# A minibinder against a phage tail protein

The target is a phage tail protein, or possibly one domain of it, and the binder is a miniprotein of 79 residues.

Target sequence: MVTTGFSMPYVAKYANTGTTVTYTSGMDLARGVSLSLEIDTADDNNFYANNVLAEVETAQFTSGSATVTVDGLSNEAATLIFGLPAPTSLEVGAPETTVQMQGYGEALNPPYVGFGCVRRTQMEGKVEYWPLILPKIKFGLPSDEMATQEDQIDWQTQELTATIQRDDTTAKNWKVISAEGLATEAEAYAAVKAFLGGAGA

Starting binder sequence: SELEEEFEEFLEEFERELRREYEKNRGEFESEEAFEEQLRELKEELREAFEEAVEKGEPVGISVIHEIGGRSFRYPFNR

Structure prediction before any mutation:
């Protein structure tokens, strides 16, 4: 089974209130997506356990990062994932034409979000579509990672980095996927939206 | 409006279900006051999400996962 692509990236705000987890304000993140996950486990960090390697059991998720490369990120999607403040109006000319100016300053407050996409696989001519959910992630600030490289990135493509965490459900999931491949992209996308509270299109 | 009526019906049913599960599992909360505060805060959050979607003219999409008594319940509202 070989992964042949990713599609249909979706995000929703994440919140936890006592015994509940909520997904709200869901939207498509971008037109296209590429996904890479880097997961840290206890085995990667066992060298400092009480100054002596005692025993290695099963690997446990400790932390992770997702690199989400997107095509067609809108200001609305950026506002959601980076927690951008309301844009300010700039009057241009006389009389009044206005331009909405989006600040990236101290009011920037990235929320936790749920992220989902559709993974496409192929094996011996059989194509399947797998809903993939990262239930609780936080996107990093866009300027720090791209200060030197991303200034030259094509305006249709952006590389986003997010910290992966266990969700606040009893299961403490850091990733949720379907147990079986689905026949169509539309079915997999519908499962992503259903998980993240998405409204129909 | 019809959408507002549907949302208020969703909130009423959701609250009814949470209270039913609270009564079965009172020991999982510090007090009734703690439950009431959690419920109030949650309803306020859902109303804010609903109002924001309506103001923007966007579809409303909400999913709540509620865990209590070793069980998990999902409450969707999407229109």
């Amino acid at each position: 089974m070989v992964t042949t692509g990713f599609s249909m990236p979706y995000v929703a705000k994440y919140a936890n209130t006592g015994t509940t987890v909520t997904y709200t304000s869901g939207m498509d993140l971008a037109r296209g997506v590429s996904l890479s996950l880097e997961i840290d486990t206890a085995d990667d960090n066992n060298f400092y356990a009480n100054n002596v390697l005692a025993e290695v059991e099963t690997a446990q998720f400790t932390s992770g990062s997702a690199t989400v490369t997107v095509d067609g990120l809108s200001n609305e999607a950026a506002t959601l994932i980076f927690g951008l403040p309301a844009p300010t109006s700039l009057e241009v000319g006389a009389p009044e034409t206005t331009v909405q100016m989006q600040g990236y300053g101290e009011a920037l407050n990235p929320p936790y979000v749920g992220f989902g996409c559709v993974r496409r696989t192929q094996m011996e001519g059989k194509v399947e579509y797998w809903p993939l959910i990262l239930p609780k992630i936080k996107f990093g600030l866009p300027s720090d990672e791209m200060a030197t490289q991303e200034d030259q990135i094509d305006w249709q493509t952006q590389e986003l980095t997010a910290t992966i965490q266990r969700d606040d459900t009893t299961a403490k999931n850091w990733k949720v996927i379907s147990a079986e491949g689905l026949a169509t992209e539309a079915e997999a996308y519908a499962a992503v939206k259903a998980f993240l509270g998405g409204a129909g299109a | 409006s019809e959408l507002e009526e549907e949302f208020e019906e969703f909130l009423e049913e959701f609250e009814r279900e949470l209270r039913r599960e609270y009564e079965k599992n009172r020991g999982e909360f510090e007090s009734e006051e703690a439950f009431e505060e959690q419920l109030r805060e949650l309803k306020e959050e859902l109303r804010e999400a609903f109002e924001e979607a309506v103001e923007k003219g966007e579809p409303v999409g909400i999913s709540v996962i509620h865990e209590i008594g070793g069980r998990s319940f999902r409450y969707p509202f999407n229109r």

The site centres on a threonine-rich stretch of the target, running from Thr17 through a short loop and along a strand to Ser25. Nearby lie a loop bearing Thr169 and Thr170, and a helix that gives way to Gly197, Gly198 and Ala199. The binder's first strand pairs with the target's backbone at Thr19, Val21 and Tyr23, while its second helix lies over Thr20, Thr22 and Thr24.

All structures and binding outcomes here are computed, not measured. Each mutant is made from the working design, the best binder up to that point, and compared with it.

## Q38R/E67T

If Q38R/E67T is made, the binder is predicted to bind far worse. Binder Gln38 normally hydrogen-bonds to target Thr19, and binder Glu67 to target Thr170. Arginine is longer than glutamine and threonine much shorter than glutamate, so either could upset these bonds. The mutant yields no reliable model of the complex.

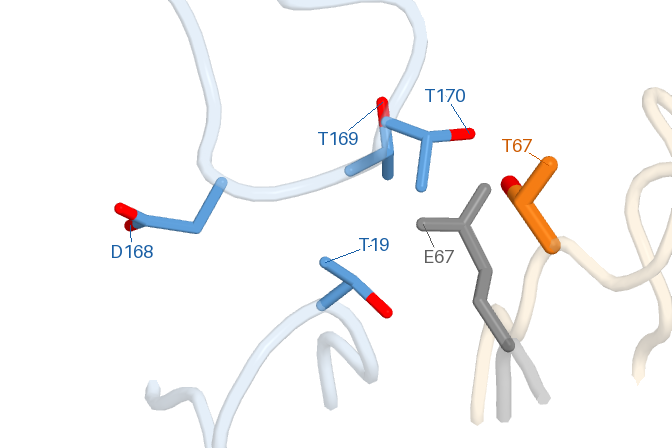
E67T beside target Thr19, Thr169 and Thr170, with the old side chain gray, the new one orange and target residues blue. These views use one predicted model apiece and draw its polar contacts as dashes; a bond that most other predictions lack is treated as absent in the text.

## E45S/H66T

With E45S/H66T, the binder likely ranks far below the working design. Binder Glu45 hydrogen-bonds to target Thr22, and binder His66 bonds to target Thr19 while resting against Thr20. Both replacements are polar but may be too short to reach these partners. Without a dependable model, their effects cannot be separated.

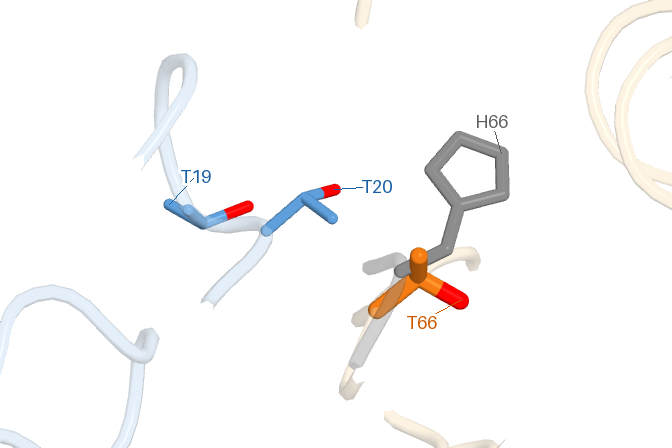
H66T with target Thr19 and Thr20.

## E45N/V64H

E45N/V64H is predicted to reduce binding greatly, and the mutant cannot be placed with confidence. Binder Val64 sits against target Thr20 and Thr22, where an imidazole ring may be too bulky. Asparagine also shortens the binder side chain that reached Thr22 from position 45.

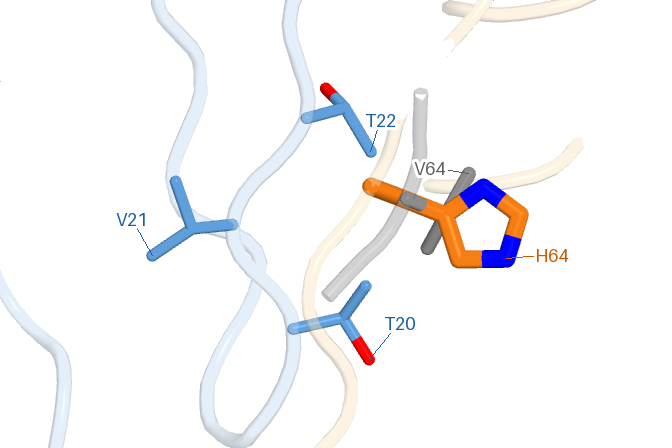
V64H with target Thr20, Val21 and Thr22.

## V64I/E67Q

V64I/E67Q probably leaves the binder holding the target far less tightly, with no settled binding mode. Both substitutions are conservative: one adds a carbon beside target Thr20 and Thr22, and the other removes the charge facing target Thr170. Crowding or a weaker hydrogen-bond acceptor could be responsible.

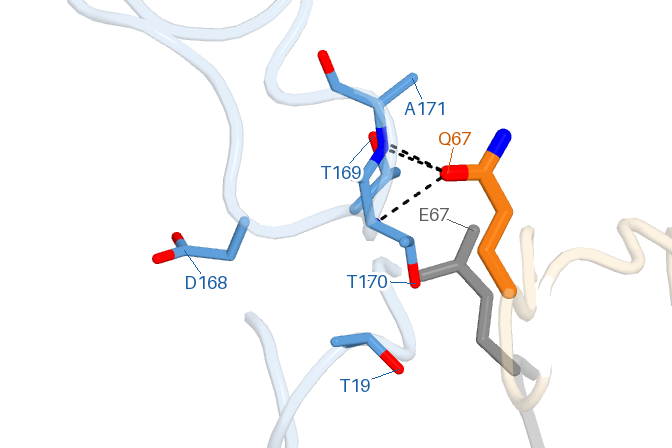
E67Q with target Thr19 and the loop from Asp168 to Ala171.

## N25R/Q38L

For N25R/Q38L, the predicted effect on binding is strongly unfavorable, and no trustworthy complex emerges. Binder Asn25 is a loop residue with no lasting hold on the target. The likelier cause is Leu38, whose hydrocarbon side chain cannot replace glutamine's hydrogen bond to target Thr19.

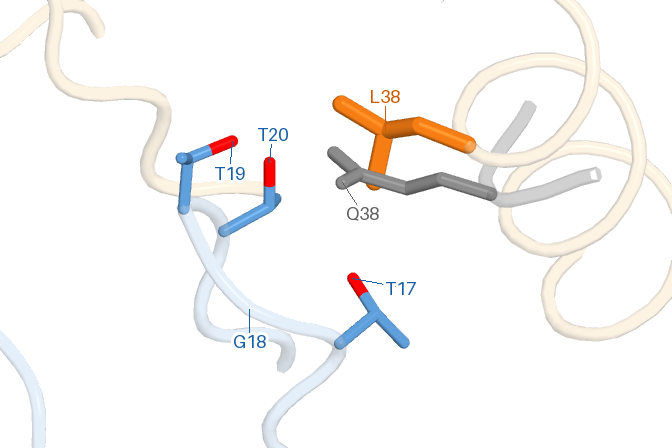
Q38L with target Thr17, Gly18, Thr19 and Thr20.

## E44R/H66Q

If E44R/H66Q is made, the binder is expected to bind worse. Binder position 44 stays clear of the target with either side chain. Gln66 hydrogen-bonds to target Thr19 and Thr20 but lacks the histidine ring's packing, and binder Val64 loses touch with Thr20. New contacts elsewhere, including a backbone bond to target Ser25, apparently do not compensate.

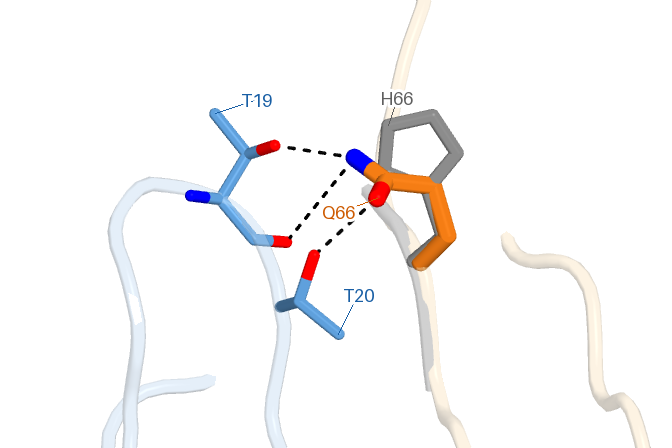
H66Q with target Thr19 and Thr20.

## I62V/V64N

With I62V/V64N, the binder likely ranks far below the working design, and its placement is unresolved. Binder Ile62 bonds to target Gly197 through its backbone, which valine could also do. Asparagine puts an amide where binder Val64 met target Thr20 and Thr22, perhaps a poor fit, though neither substitution is tested alone.

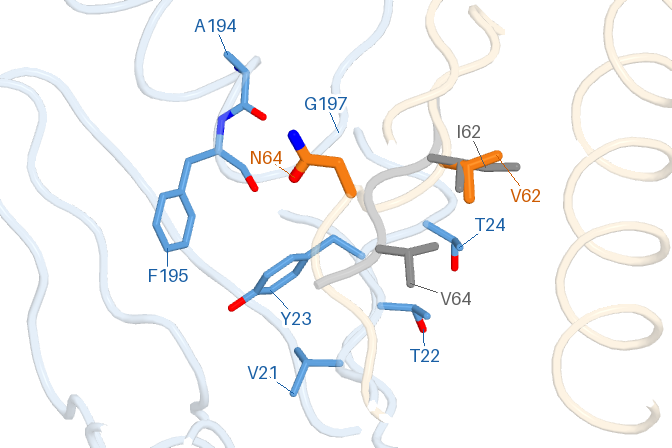
V64N and I62V, laid onto the earlier design's pose, with target Val21 to Thr24, Ala194, Phe195 and Gly197.

## Q38L

Q38L on its own is predicted to reduce binding greatly. Binder Leu38 still touches target Thr17, but gives up the contact with Gly18 and the hydrogen bond to Thr19. Binder His66 also stops lying against Thr19. This target loop evidently needs a polar partner, and the substitution is enough to account for the N25R/Q38L result.

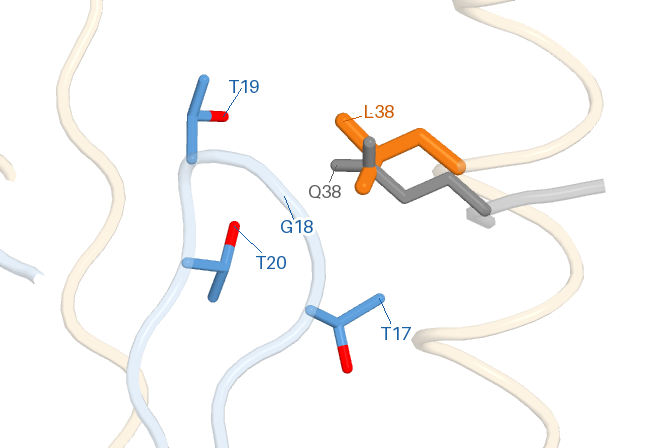
Q38L against the target segment from Thr17 to Thr20.

## G61I/S63T

G61I/S63T probably leaves the binder attached far less tightly, and no credible pose is found. Binder Gly61 only grazes the target around Ser25 and Gly197, while binder Ser63 pairs its backbone with target Tyr23. Both new side chains branch at the beta carbon, and bulk so near the main chain may hinder strand pairing.

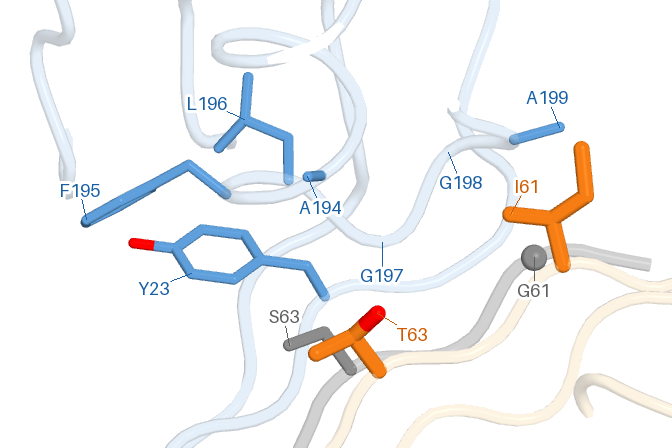
S63T and G61I with target Tyr23 and Ala194 to Ala199.

## G61N

For G61N, the predicted effect on binding is favorable. Where glycine made only glancing contact, binder Asn61 pairs its backbone with target Ser25, hydrogen-bonds to the backbone of Gly26 and rests against Gly198. Binder Ile62 and Ile65 also settle against target Thr24 and Tyr23. A small amide seems well suited to the exposed backbone here, helping to extend the strand pairing. G61N enters the working design.

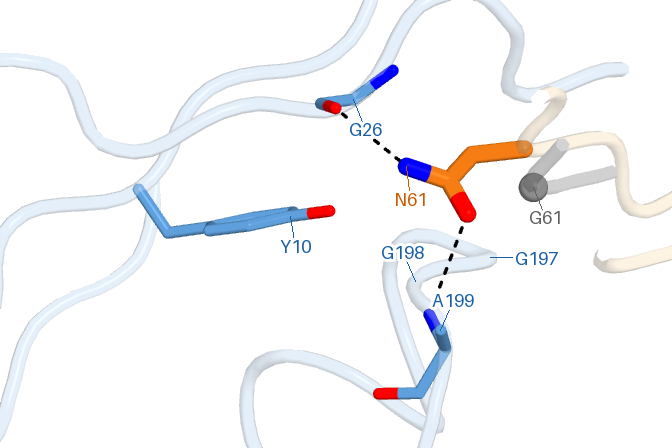
G61N with target Tyr10, Gly26 and Gly197 to Ala199.

## N61W/E67H

If N61W/E67H is made, the binder is predicted to bind far worse. Binder Trp61 covers target Gly26, Gly198 and Ala199 but forfeits asparagine's hydrogen bonds. Binder His67 bonds to the backbone of target Thr19 and Asp168 and lets go of Thr170, while binder Gln38 loses a bond to Thr19. The new ring contacts seem a poor exchange for the polar bonds at both ends of the strand.

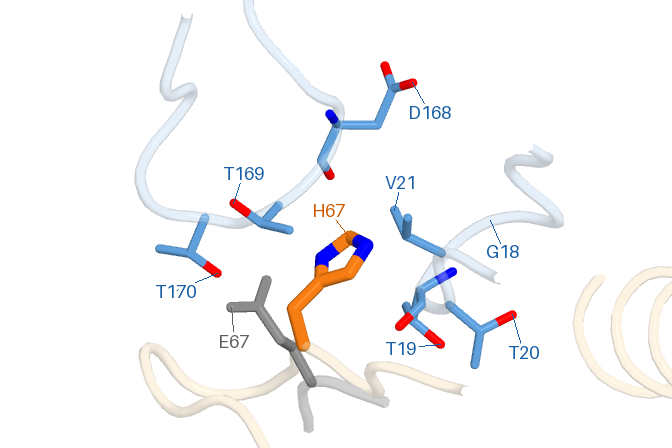
E67H with target Gly18 to Val21 and Asp168 to Thr170.

## Q38E/L42T

With Q38E/L42T, the binder likely ranks above the working design. Binder Glu38 keeps glutamine's hydrogen bonds to the side chain and backbone of target Thr19, and now nestles against that residue too. Binder Thr42 preserves leucine's contact with target Thr20 and adds a hydrogen bond.

Along the same helix, binder Glu41, Glu45 and Leu46 gain contacts with target Thr17, Ala15 and Thr22, respectively, suggesting that the helix sits closer. Both substitutions are carried forward, with the credit undivided.

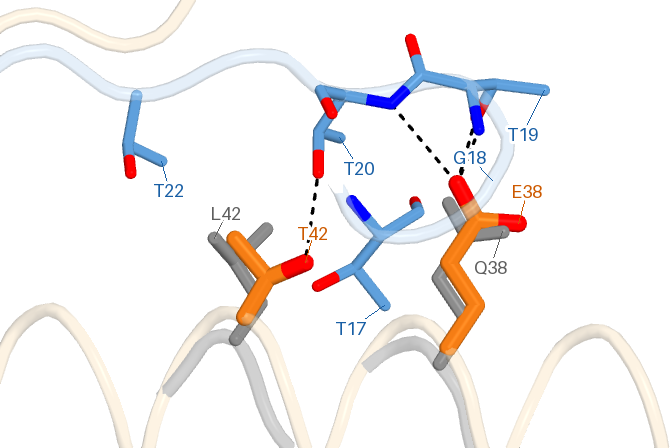
Q38E and L42T with target Thr17 to Thr20 and Thr22.

## E58R/S63L

E58R/S63L is predicted to boost binding. Binder Leu63 keeps the backbone pairing with target Tyr23 and adds nonpolar contact with Tyr23 and Gly197. Binder Arg58 only skims target Met27 and Glu76, but it removes a negative charge near that glutamate.

Elsewhere, binder Glu45 gains a salt bridge with target Lys13, and binder Arg74 releases target Phe195. Better packing and reduced repulsion may both contribute, and both substitutions join the working design.

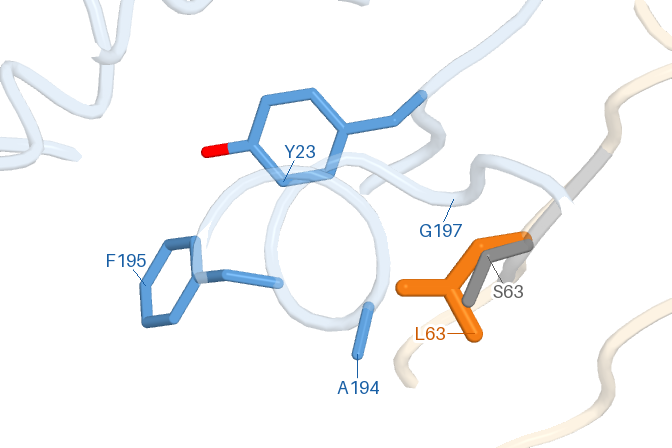
S63L with target Tyr23, Ala194, Phe195 and Gly197.

## T42L/V64S

T42L/V64S probably leaves the binder holding the target about as tightly. Binder Leu42 trades the hydrogen bond to target Thr20 for contact with Thr17, and binder Ser64 merely brushes the strand that valine lay against. Several neighboring contacts shift. Neither Thr42 nor Val64 therefore appears indispensable, although the two changes may offset each other. The working design is unchanged.

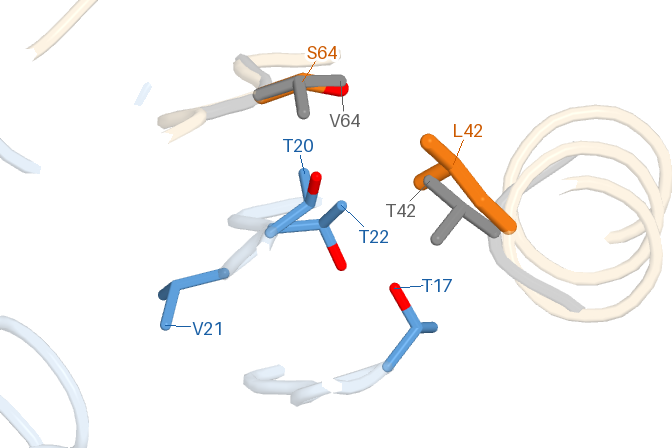
T42L and V64S with target Thr17 and Thr20 to Thr22.

## E17N/E45I

For E17N/E45I, the predicted effect on binding is about neutral. Binder position 17 remains out of contact. Binder Ile45 gives up the salt bridge to target Lys13 and hardly meets the surface, while binder Thr42 finds a hydrogen bond to target Thr17. The salt bridge thus seems to contribute little, which casts doubt on position 45 as the cause of the earlier losses. Neither substitution is kept.

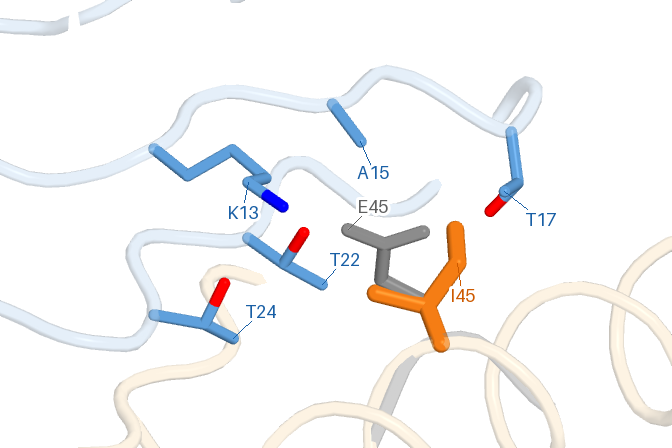
E45I with target Lys13, Ala15, Thr17, Thr22 and Thr24.

## V64D/N78V

If V64D/N78V is made, the binder is expected to bind far worse, and the complex cannot be modelled reliably. Binder Asp64 would bring a charge against target Thr20 and Thr22, at a likely cost in shed water. Binder Val78 cannot reproduce asparagine's side-chain hydrogen bonding near the backbone of target Gly197. Either could be to blame.

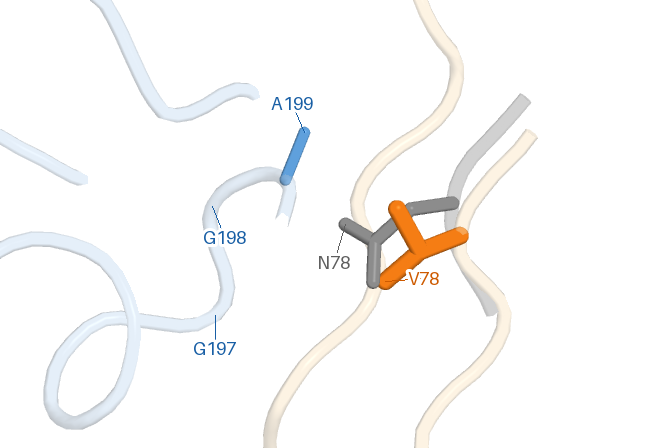
N78V, laid onto the earlier design's pose, with target Gly197, Gly198 and Ala199.

## I65Y/H66Q

With I65Y/H66Q, the binder likely ranks alongside the working design. Binder Tyr65 retains the backbone pairing with target Val21, but its side chain leaves Val21 and Tyr23 for Thr169. Binder Gln66 bonds to target Thr20 in place of Thr19. Since H66Q also featured in a mutant predicted to be weaker, its effect may depend on the surrounding residues. The pair is not adopted.

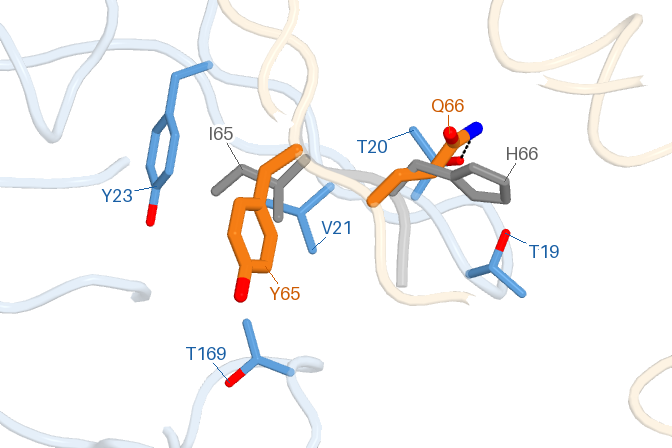
I65Y and H66Q with target Thr19 to Val21, Tyr23 and Thr169.

## E52H/I65V

E52H/I65V is predicted to leave binding essentially as it was. Binder position 52 loses only a faint contact with target Ser25. Binder Val65 no longer leans on target Val21 and Tyr23, yet keeps the backbone bond to Val21. As with tyrosine, the main chain seems to matter more here than the side chain. The working design stands.

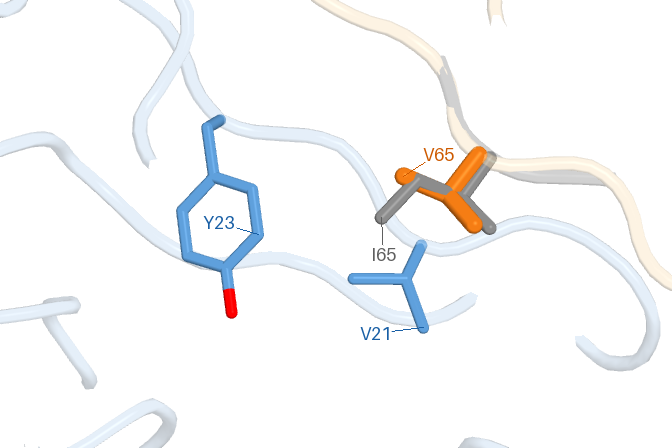
I65V with target Val21 and Tyr23.

## The final design

The best design carries Q38E/L42T/E58R/G61N/S63L. It is predicted to bind far better than the starting binder, and its interface is modelled with confidence.

Final binder sequence: SELEEEFEEFLEEFERELRREYEKNRGEFESEEAFEEELRETKEELREAFEEAVEKGRPVNILVIHEIGGRSFRYPFNR

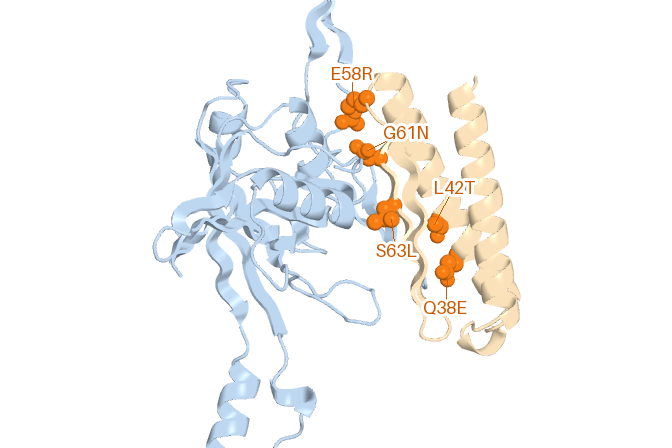
The whole final complex, with the target pale blue, the binder pale orange and the side chains that differ from the start as orange spheres.

## What this target wants

The predictions favor a binder strand whose positions 61, 63, 65 and 67 pair with the backbone of target Ser25, Tyr23, Val21 and Thr19. They favor asparagine at 61, a gain shown by a single substitution. They also favor keeping glutamate at 67 to engage target Thr170: every replacement accompanies a large predicted loss, though always alongside another change. Leucine at 63, against target Tyr23, is favored together with arginine at 58, near target Glu76.

On the binder's helix, the predictions favor glutamate or glutamine at 38 to hydrogen-bond with target Thr19, with the glutamate accompanied by threonine at 42. Binder position 64 appears to need a small, uncharged side chain such as valine or serine. His66 and Asn78 are prudent to retain, while positions 45 and 65 allow some latitude.

The clearest thing to avoid is leucine at binder position 38. On the evidence of paired substitutions, the predictions also disfavor bulky hydrophobic residues at 61 and larger or charged ones at 64.